Engineer: The target is a DNA-binding PadR family transcriptional regulator from Mumia.

Target sequence: MRTTEFDTPFGPRSGPKTRRRDHRGHGRGRGRGPGGPGFGPGGAPFGGPEFGAPGFGGRRRGGPRARRGDVLLAVLSVLGDEPTNGYGVIGAVAERTDGRWRPSPGSIYPVLRRLEEGDLVMSDEDGTFSLTESGRAFLADRADDVAKVWASTEPSSQAAEDLHSGIRKLARAARQVAEDGTDDQRARAAEALDEARKTLYGILAE

Starting nanobody, numbered sequentially: QVQLVESGGGLVQAGGSLRLSCAASGSIDSDATMGWYRQAPGKQRELVAAIIFGMFTNYADSVKGRFTLSRDNAKNTVYLQMNSLKPEDTAVYYCNVPSGGKYWGQGTQVTVSS

Here is the predicted structure of the unmutated complex.
Amino acid sequence: MRTTEFDTPFGPRSGPKTRRRDHRGHGRGRGRGPGGPGFGPGGAPFGGPEFGAPGFGGRRRGGPRARRGDVLLAVLSVLGDEPTNGYGVIGAVAERTDGRWRPSPGSIYPVLRRLEEGDLVMSDEDGTFSLTESGRAFLADRADDVAKVWASTEPSSQAAEDLHSGIRKLARAARQVAEDGTDDQRARAAEALDEARKTLYGILAE
Amino acid sequence: QVQLVESGGGLVQAGGSLRLSCAASGSIDSDATMGWYRQAPGKQRELVAAIIFGMFTNYADSVKGRFTLSRDNAKNTVYLQMNSLKPEDTAVYYCNVPSGGKYWGQGTQVTVSS
């Protein structure tokens, strides 16, 4: 009765199919909340904000699949630790999962809106979100489900952890070259990335 | 444009049951938040129950275990099953779809007598 009655999106726990992932761009409204970045409706973002997210782009390895329910529980868990804005929620999820899960603004803001509509979350005029009293009780009642959401973001093996860590380190280095490098250095970095991509595909063909 | 029609209110003795219905006309996303609010005389309108993403239900503490919210997306209808009613549950009950901001029903009176 107080049990959350939703199909848990992670494969080992429930449901065979990922829910339809309509992302809703944030560009329809003009408010203070999203900080003005274009949250276009776009197609499937390659390497975008949802890279590595369980269920939102996670068909690559047959790992856990995130669903709206998992995003909702993660948002509540983050806000239970401290109030923050929508980008702060994204950052906290990424930090807590060591970069393995970085939800997109297109997935986070609709969840925050629905939580606010359901009186689990409130916001102030600065766009800072916090849990209501009902939100804290709701979260406490589902502590086991929340723990399962976070556990599902853990790597399945040391090799999987090493791969994810390597991806994060590579992305950071590439970003630094893009920002601080000369055009010659950027060109050489692009070549290096292309060679790494080819090597990785070769590994899968073995 | 959404219009909401509540029904199912009435007079009932304490311990009894009622089932409220809220039928929505117009197009409502299947994941839109829908819920019931109530207002007793001299009090502010308060949330009774809301269903979020069509899957999570938040209940006010005062009604947990006694009220059950459900939604039939095919009929654009939300139901509130109210069991073990108490005189404190006496109020006008309103259906709401917050995503539209001001989509309130006309309300249905629930009166629980001792």
């Amino acid at each position: 009765m107080r049990t959350t009655e939703f199909d848990t999106p992670f494969g080992p726990r429930s449901g065979p199919k990922t829910r339809r992932r309509d992302h809703r761009g944030h560009g329809r409204g003009r408010g203070r909340g999203p900080g003005g970045p274009g949250f276009g409706p776009g197609g499937a973002p390659f390497g975008g904000p949802e890279f590595g997210a369980p269920g939102f782009g996670g068909r690559r390895r047959g790992g856990p699949r995130a669903r709206r329910g998992d995003v909702l529980l993660a948002v509540l868990s983050v806000l239970g630790d401290e109030p923050t804005n929508g980008y702060g929620v994204i950052g906290a999820v990424a930090e807590r999962t060591d970069g393995r899960w970085r939800p997109s603004p297109g997935s986070i803001y609709p969840v925050l809106r629905r939580l606010e509509e359901g009186d689990l979350v409130m916001s102030d005029e600065d766009g800072t979100f916090s849990l209501t009293e009902s939100g804290r009780a709701f979260l406490a009642d589902r502590a086991d489900d929340v723990a399962k959401v976070w556990a599902s973001t853990e790597p399945s093996s040391q090799a999987a952890e090493d791969l994810h860590s390597g991806i994060r380190k590579l992305a950071r280095a590439a970003r630094q070259v893009a920002e601080d490098g000369t055009d010659d250095q950027r060109a050489r970095a692009a070549e290096a990335l292309d060679e790494a991509r080819k090597t990785l595909y070769g590994i899968l063909a073995e | 444009q959404v219009q909401l029609v509540e029904s199912g209110g009435g007079l009932v003795q304490a311990g009894g049951s009622l089932r409220l219905s809220c039928a929505a006309s117009g197009s409502i996303d299947s994941d839109a938040t829908m819920g019931w609010y109530r207002q007793a005389p001299g009090k502010q309108r308060e949330l009774v129950a809301a269903i979020i993403f069509g899957m999570f239900t938040n209940y006010a503490d005062s009604v947990k275990g006694r009220f059950t919210l459900s939604r039939d997306n095919a009929k654009n209808t939300v139901y509130l099953q109210m069991n073990s009613l108490k005189p404190e549950d006496t109020a006008v009950y309103y259906c709401n779809v917050p995503s539209g901001g001001k989509y309130w029903g006309q309300g249905t009176q629930v009166t629980v007598s001792s």

Analyst: Every structure and binding change here is a computational prediction, not an observation.

Engineer: What does D31Y/M55R, in the binder's CDR1 and CDR2, do?

Analyst: It makes a poorer predicted binder than the starting baseline. Binder D31 forms salt bridges with target R68 and R114, plus a backbone hydrogen bond to R114, while M55 only grazes target G69. The candidate has no reliable pose, plausibly because it removes an acid and adds a base near target arginines.

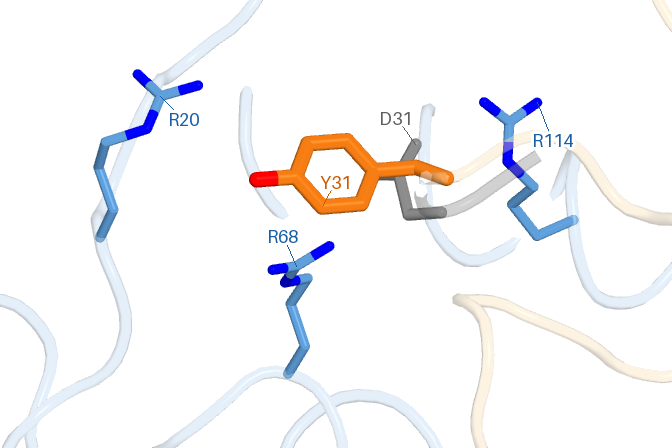
D31Y overlaid on the baseline pose, with the old side chain gray, the new one orange and target R68 and R114 blue. Throughout, dashed lines are the polar contacts of just the one model drawn; only those that persist from model to model count as bonds in the text.

Engineer: And I52T/F56Y, both in CDR2?

Analyst: That comes out far behind in the prediction. Binder I52 rests against target R114, G118 and L120, and F56 against target G69, L72 and F138. The candidate cannot be placed confidently. Both swaps add hydroxyls, which may suit this largely nonpolar patch badly.

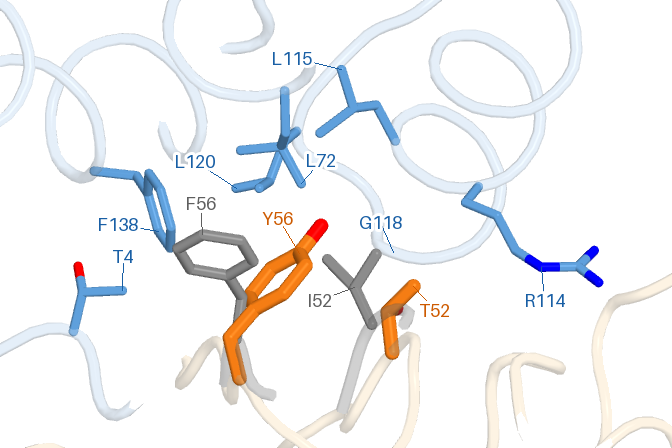
I52T/F56Y overlaid on the baseline pose, near target L72, L120 and F138.

Engineer: How does A32Q/N58T fare?

Analyst: It is a poorer predicted binder. Position 32 skims target R114 either way. Binder N58 hydrogen-bonds to the backbone of target G118 and leans on target L120, whereas T58, in a shifted pose, just brushes target F138. Losing that anchor is a likely cost.

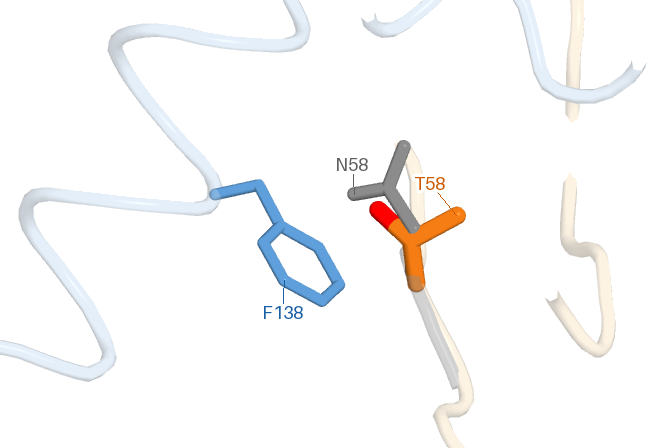
N58T near target F138, with the old binder laid onto the new pose.

Engineer: What about D31S/F53R?

Analyst: The prediction puts it far behind. Serine lacks the charge for D31's salt bridges, and binder F53 normally lies against target R68, L72, V111 and R114. No dependable pose emerges, but an arginine there would probably be repelled by the target's own.

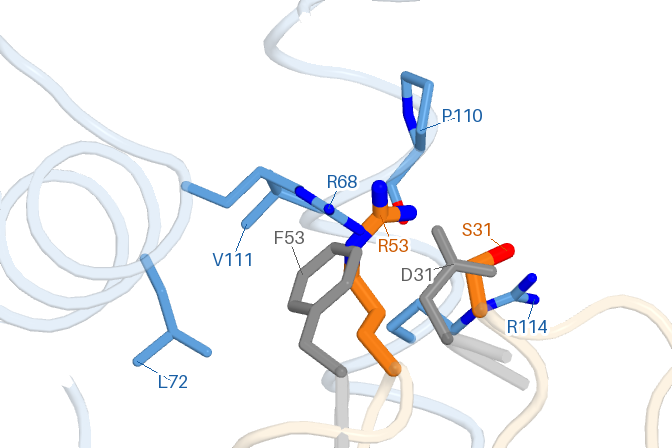
D31S/F53R overlaid on the baseline pose, beside target R68, L72 and R114.

Engineer: Suppose the swaps are D31A/T33S/S99D.

Analyst: The result is a much poorer predicted binder, with no settled pose. Besides removing D31's charge, it trims binder T33, which hydrogen-bonds to and presses on target E117. In CDR3, S99 lightly touches target R114 and E117, so an aspartate might repel that glutamate. These effects cannot be separated.

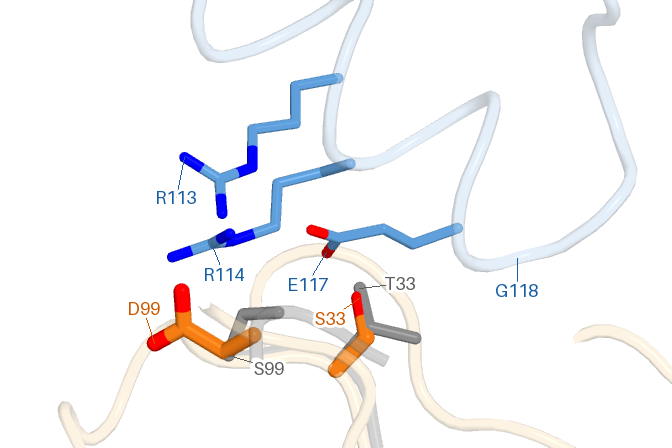
T33S and S99D overlaid on the baseline pose, near target R114 and E117.

Engineer: What happens with D29L/N58F?

Analyst: It comes out about level in the prediction, so the baseline stays. Position 29 grazes target R114 before and after. Binder F58 trades the hydrogen bond to target G118 for packing across target L120, S134 and F138. As the pose shifts, binder Y37 and T57 gain hydrogen bonds to target D119 and R142, while T33 moves its bond from target E117 to the R114 backbone. Gains and losses seem to cancel.

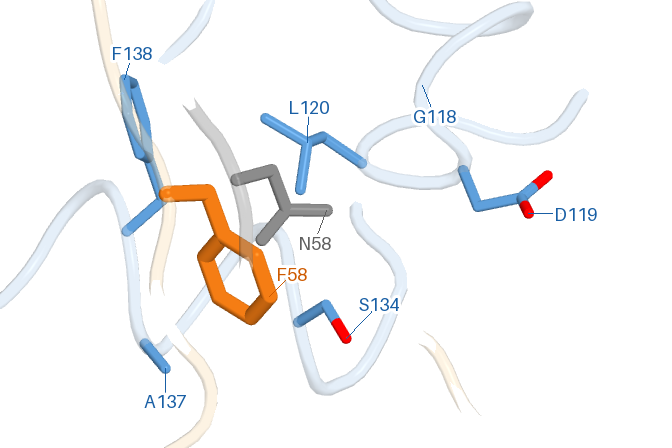
N58F among target G118, L120, S134 and F138.

Engineer: And F56Y/S99R?

Analyst: This candidate falls behind in the prediction. Binder Y56 keeps the phenylalanine's contacts and adds target R142. Binder R99 now presses on target R114, bringing like charges together, which may be the penalty, though the tyrosine could contribute.

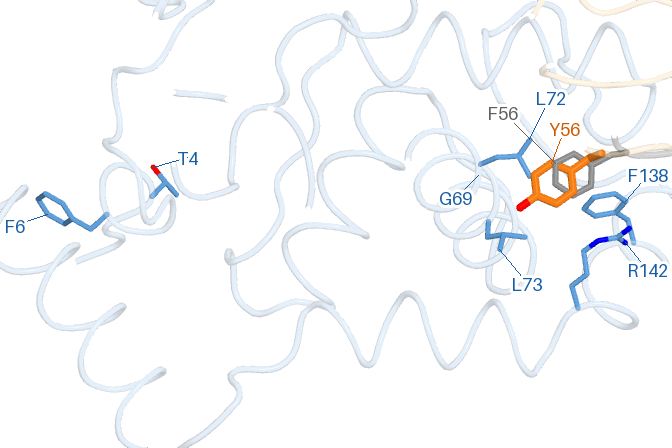
F56Y beside target G69, L72, F138 and R142.

Engineer: Where does T33R/S99D land?

Analyst: Far behind in the prediction, without a trustworthy pose. Arginine might seem a natural partner for target E117, but it may be too long for the space binder T33 occupies. D99 again puts an acid near that glutamate.

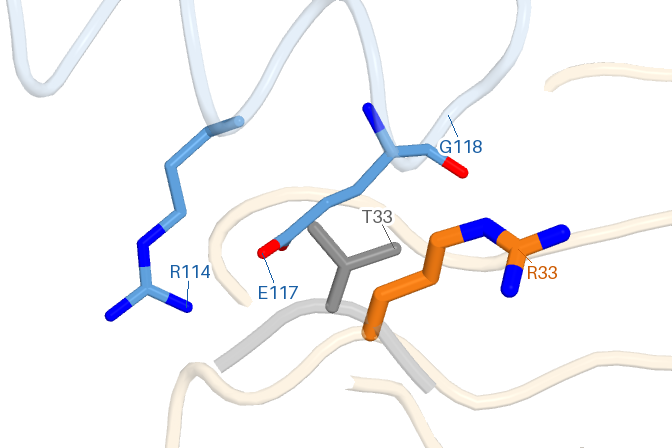
T33R near target R114, E117 and G118.

Engineer: How about M55E/P98A/S99Q?

Analyst: Predicted binding is essentially unchanged, and the swaps are not kept. The pose shifts, but binder A98 rests on target E117 as the proline does. Position 55 moves from grazing target G69 to grazing target R67, and Q99 only skims target R114, so little seems gained or lost.

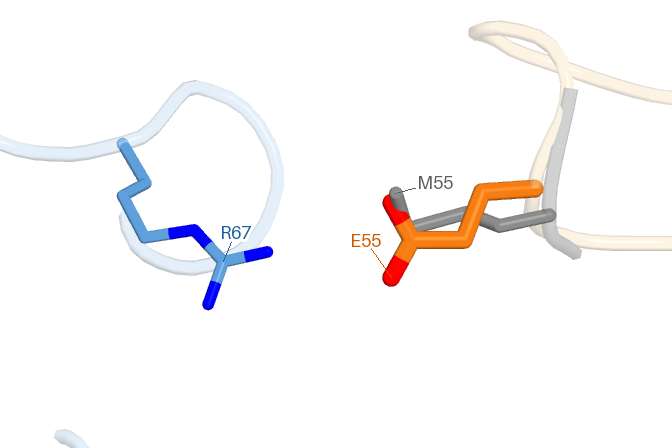
M55E near target R67, with the old binder laid onto the new pose.

Engineer: What does D31G/I52V give?

Analyst: A poorer predicted binder, whose placement is uncertain. Glycine cannot make D31's salt bridges, and valine is a carbon short of the isoleucine that meets target R114, G118 and L120. Either loss could matter.

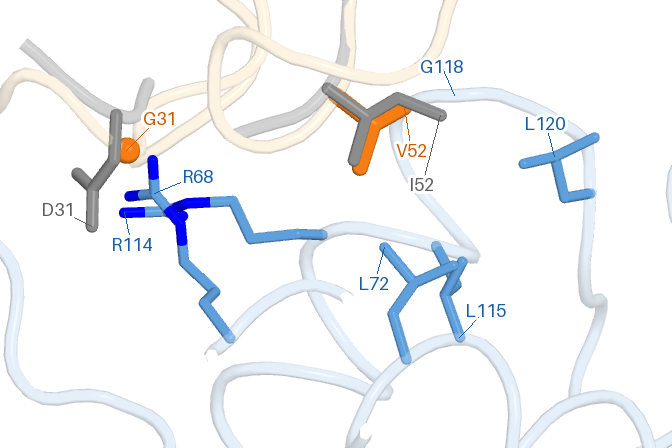
D31G/I52V with target R68, R114, G118 and L120.

Engineer: And I52L/M55W/S99A?

Analyst: It trails the baseline in the prediction. Leucine keeps I52's greasy character but branches differently, while binder positions 55 and 99 start with only marginal contact. Shape at 52 or bulk at 55 could be responsible, but there is no reliable pose to show which.

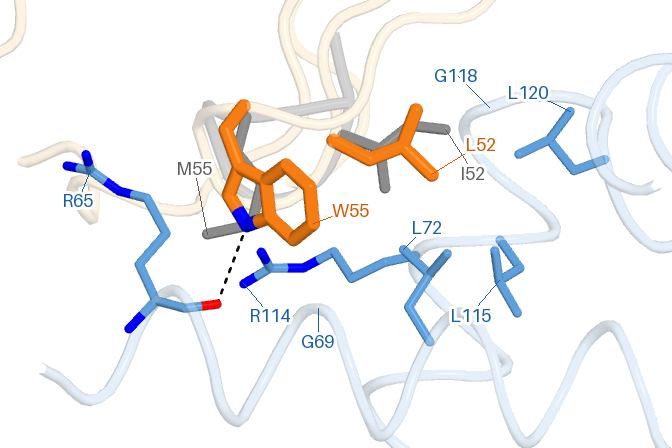
I52L and M55W near target G69, R114 and L120.

Engineer: How does F53L/S99L do?

Analyst: It is a better predicted binder and becomes the baseline. Binder L53 gives up target V111, stays against R68, L72 and R114, and adds a backbone hydrogen bond to target R65. Binder L99 takes over from P98 against target E117. Elsewhere, T33 gains a hydrogen bond to the target's R114 backbone, and F56 reaches target L73. The loops may seat more closely, though neither swap can be credited alone.

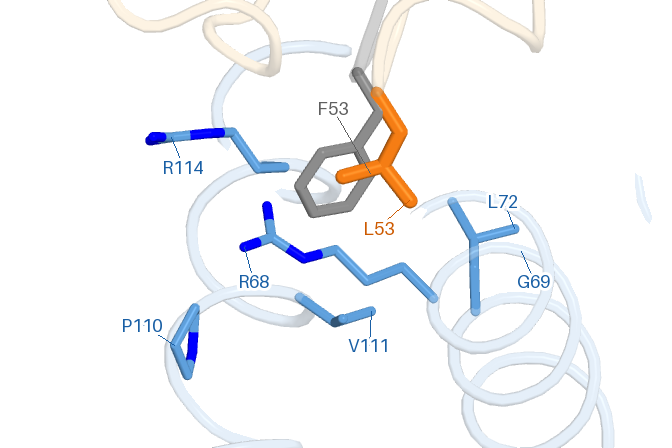
F53L among target R68, L72, V111 and R114.

Engineer: From that baseline, what about D29W/T33H/N58T?

Analyst: It comes out far behind in the prediction. Binder D29 now has a salt bridge with target R114, which tryptophan cannot keep. The other swaps replace hydrogen-bonding partners of target R114, E117 and G118. No convincing pose remains, perhaps because so many polar anchors change together.

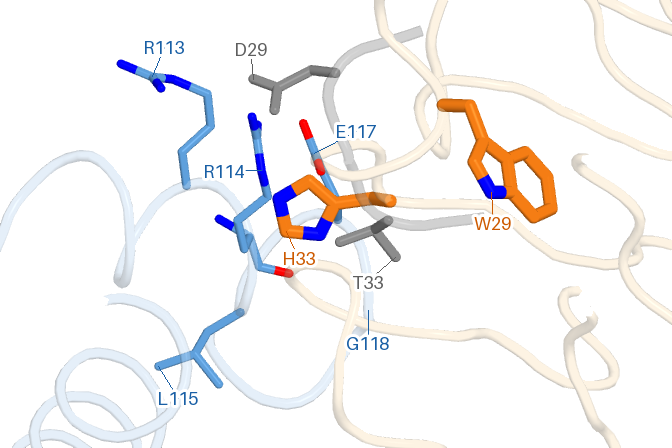
D29W and T33H overlaid on the baseline pose, near target R114 and E117.

Engineer: And I52S/G54E?

Analyst: That is a much poorer predicted binder, with no clear pose. Serine probably cannot replace I52's packing around target L120. Binder G54 hardly meets target R65, but giving it a side chain could strain the CDR2 loop.

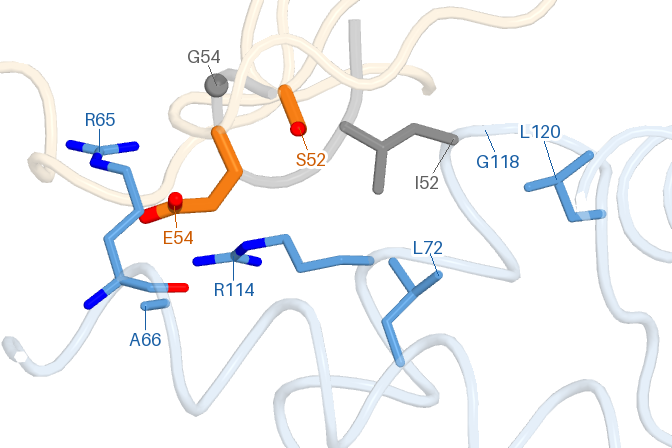
I52S/G54E overlaid on the baseline pose, beside target R65, R114 and L120.

Engineer: What comes of A32Q/T33H/G54K?

Analyst: The prediction leaves it far behind, and its position on the target is unresolved. Binder A32 and G54 have only glancing contacts to lose. Histidine may crowd T33's site by target R114 and E117, and lysine adds positive charge near target R65.

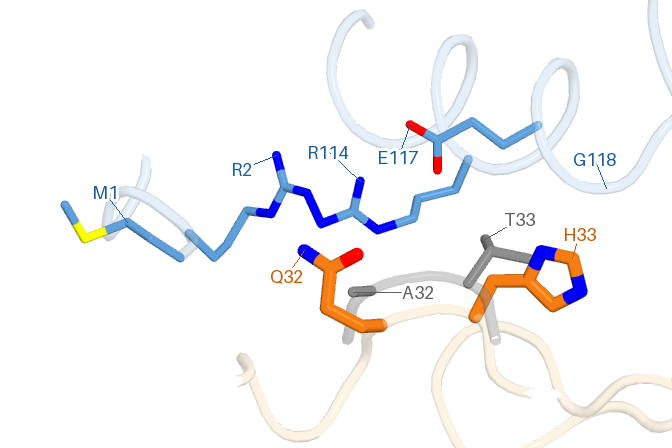
A32Q and T33H near target R114, E117 and G118.

Engineer: How about A32E/I52Y?

Analyst: It is a poorer predicted binder. Binder E32 still only brushes target R114. Y52 hydrogen-bonds to the target's G118 backbone but no longer rests on R114. The pose shifts, and although binder T57 and N58 gain contacts, D31 and T33 lose their bonds to target R114. Loosening the hold on that arginine probably outweighs the gains.

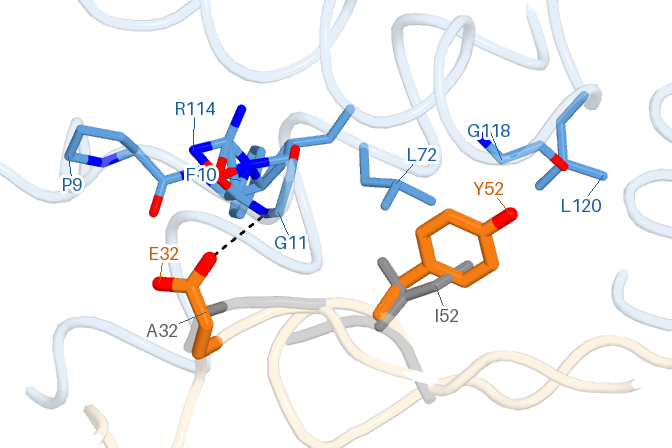
A32E/I52Y near target R114, G118 and L120, with the old binder laid onto the new pose.

Engineer: And T33V/M55E/L99Q?

Analyst: This candidate comes out ahead in the prediction and is the new baseline. Binder V33, shaped like threonine, gives up the hydrogen bonds but nestles against target R114 and E117. E55 loses methionine's packing on target R65 and G69, and L53 loses its bond to target R65. Q99 eases off target E117 as binder P98 returns to it. The contacts alone do not explain the gain.

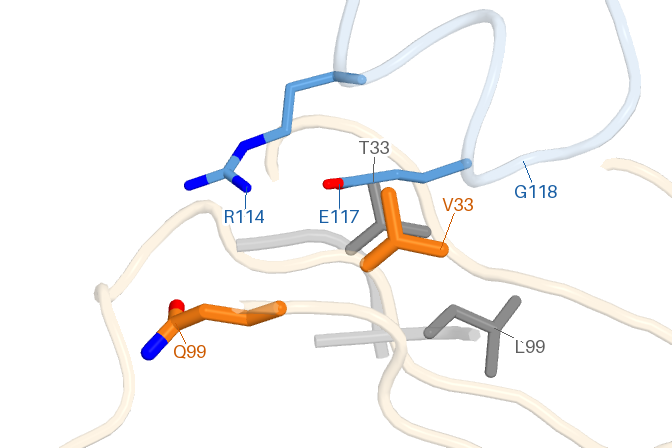
T33V and L99Q beside target R114, E117 and G118.

Engineer: What does P98A/K102R, in CDR3, do?

Analyst: It gives a better predicted binder, and both swaps are kept. Binder A98 still rests on target E117. K102 has no lasting contact, whereas R102 lies against that glutamate and hydrogen-bonds to its backbone. Binder G100 adds a backbone hydrogen bond to it too. This fuller grip plausibly helps, though the alanine may contribute by freeing the loop.

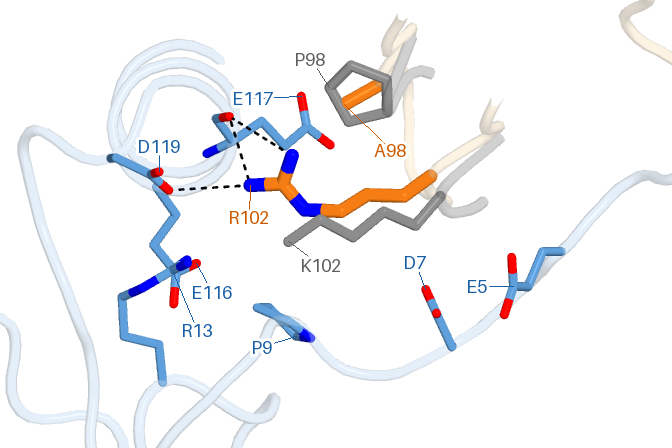
P98A/K102R near target E116, E117 and D119, with the old binder laid onto the new pose.

Engineer: Which design is best overall?

Analyst: That last baseline, a far better predicted binder than the start, with a confidently modelled interface. It carries T33V/F53L/M55E/P98A/S99Q/K102R.

Final sequence: QVQLVESGGGLVQAGGSLRLSCAASGSIDSDAVMGWYRQAPGKQRELVAAIILGEFTNYADSVKGRFTLSRDNAKNTVYLQMNSLKPEDTAVYYCNVAQGGRYWGQGTQVTVSS

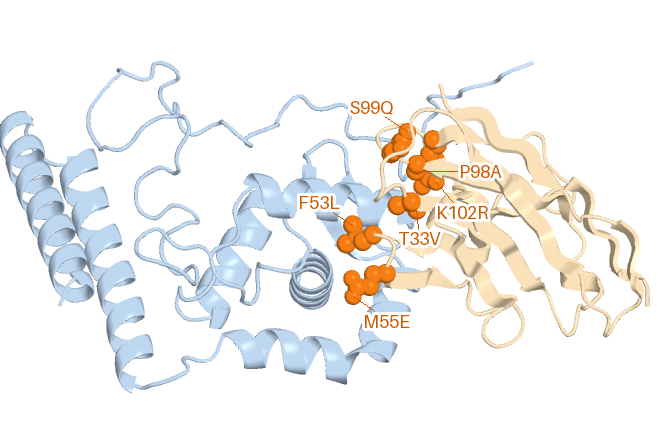
The final complex, with the target pale blue, the binder pale orange and side chains that differ from the start as orange spheres.

Engineer: So what does this target want from a binder?

Analyst: The predictions favor acids facing its arginines: binder D31 at target R68 and R114, supported in the final model by D29 at target R114 and E55 at target R67. They favor a nonpolar CDR2 core of I52, L53 and F56 over target L72, L120 and F138, with binder N58 bonding to the target's G118 backbone. Around target E117, they favor compact side chains at binder 33 and 98 and an arginine at 102. Framework L47 and K64 add contacts with target D119 and D141.

Swaps always come in groups here, so individual blame is inferred. Still, every candidate that replaces binder D31 or I52 comes out behind. The predictions also argue against bulky residues at 33, charged ones at 54 or 99, and arginine at 53 or 55, near the target's own positive charges.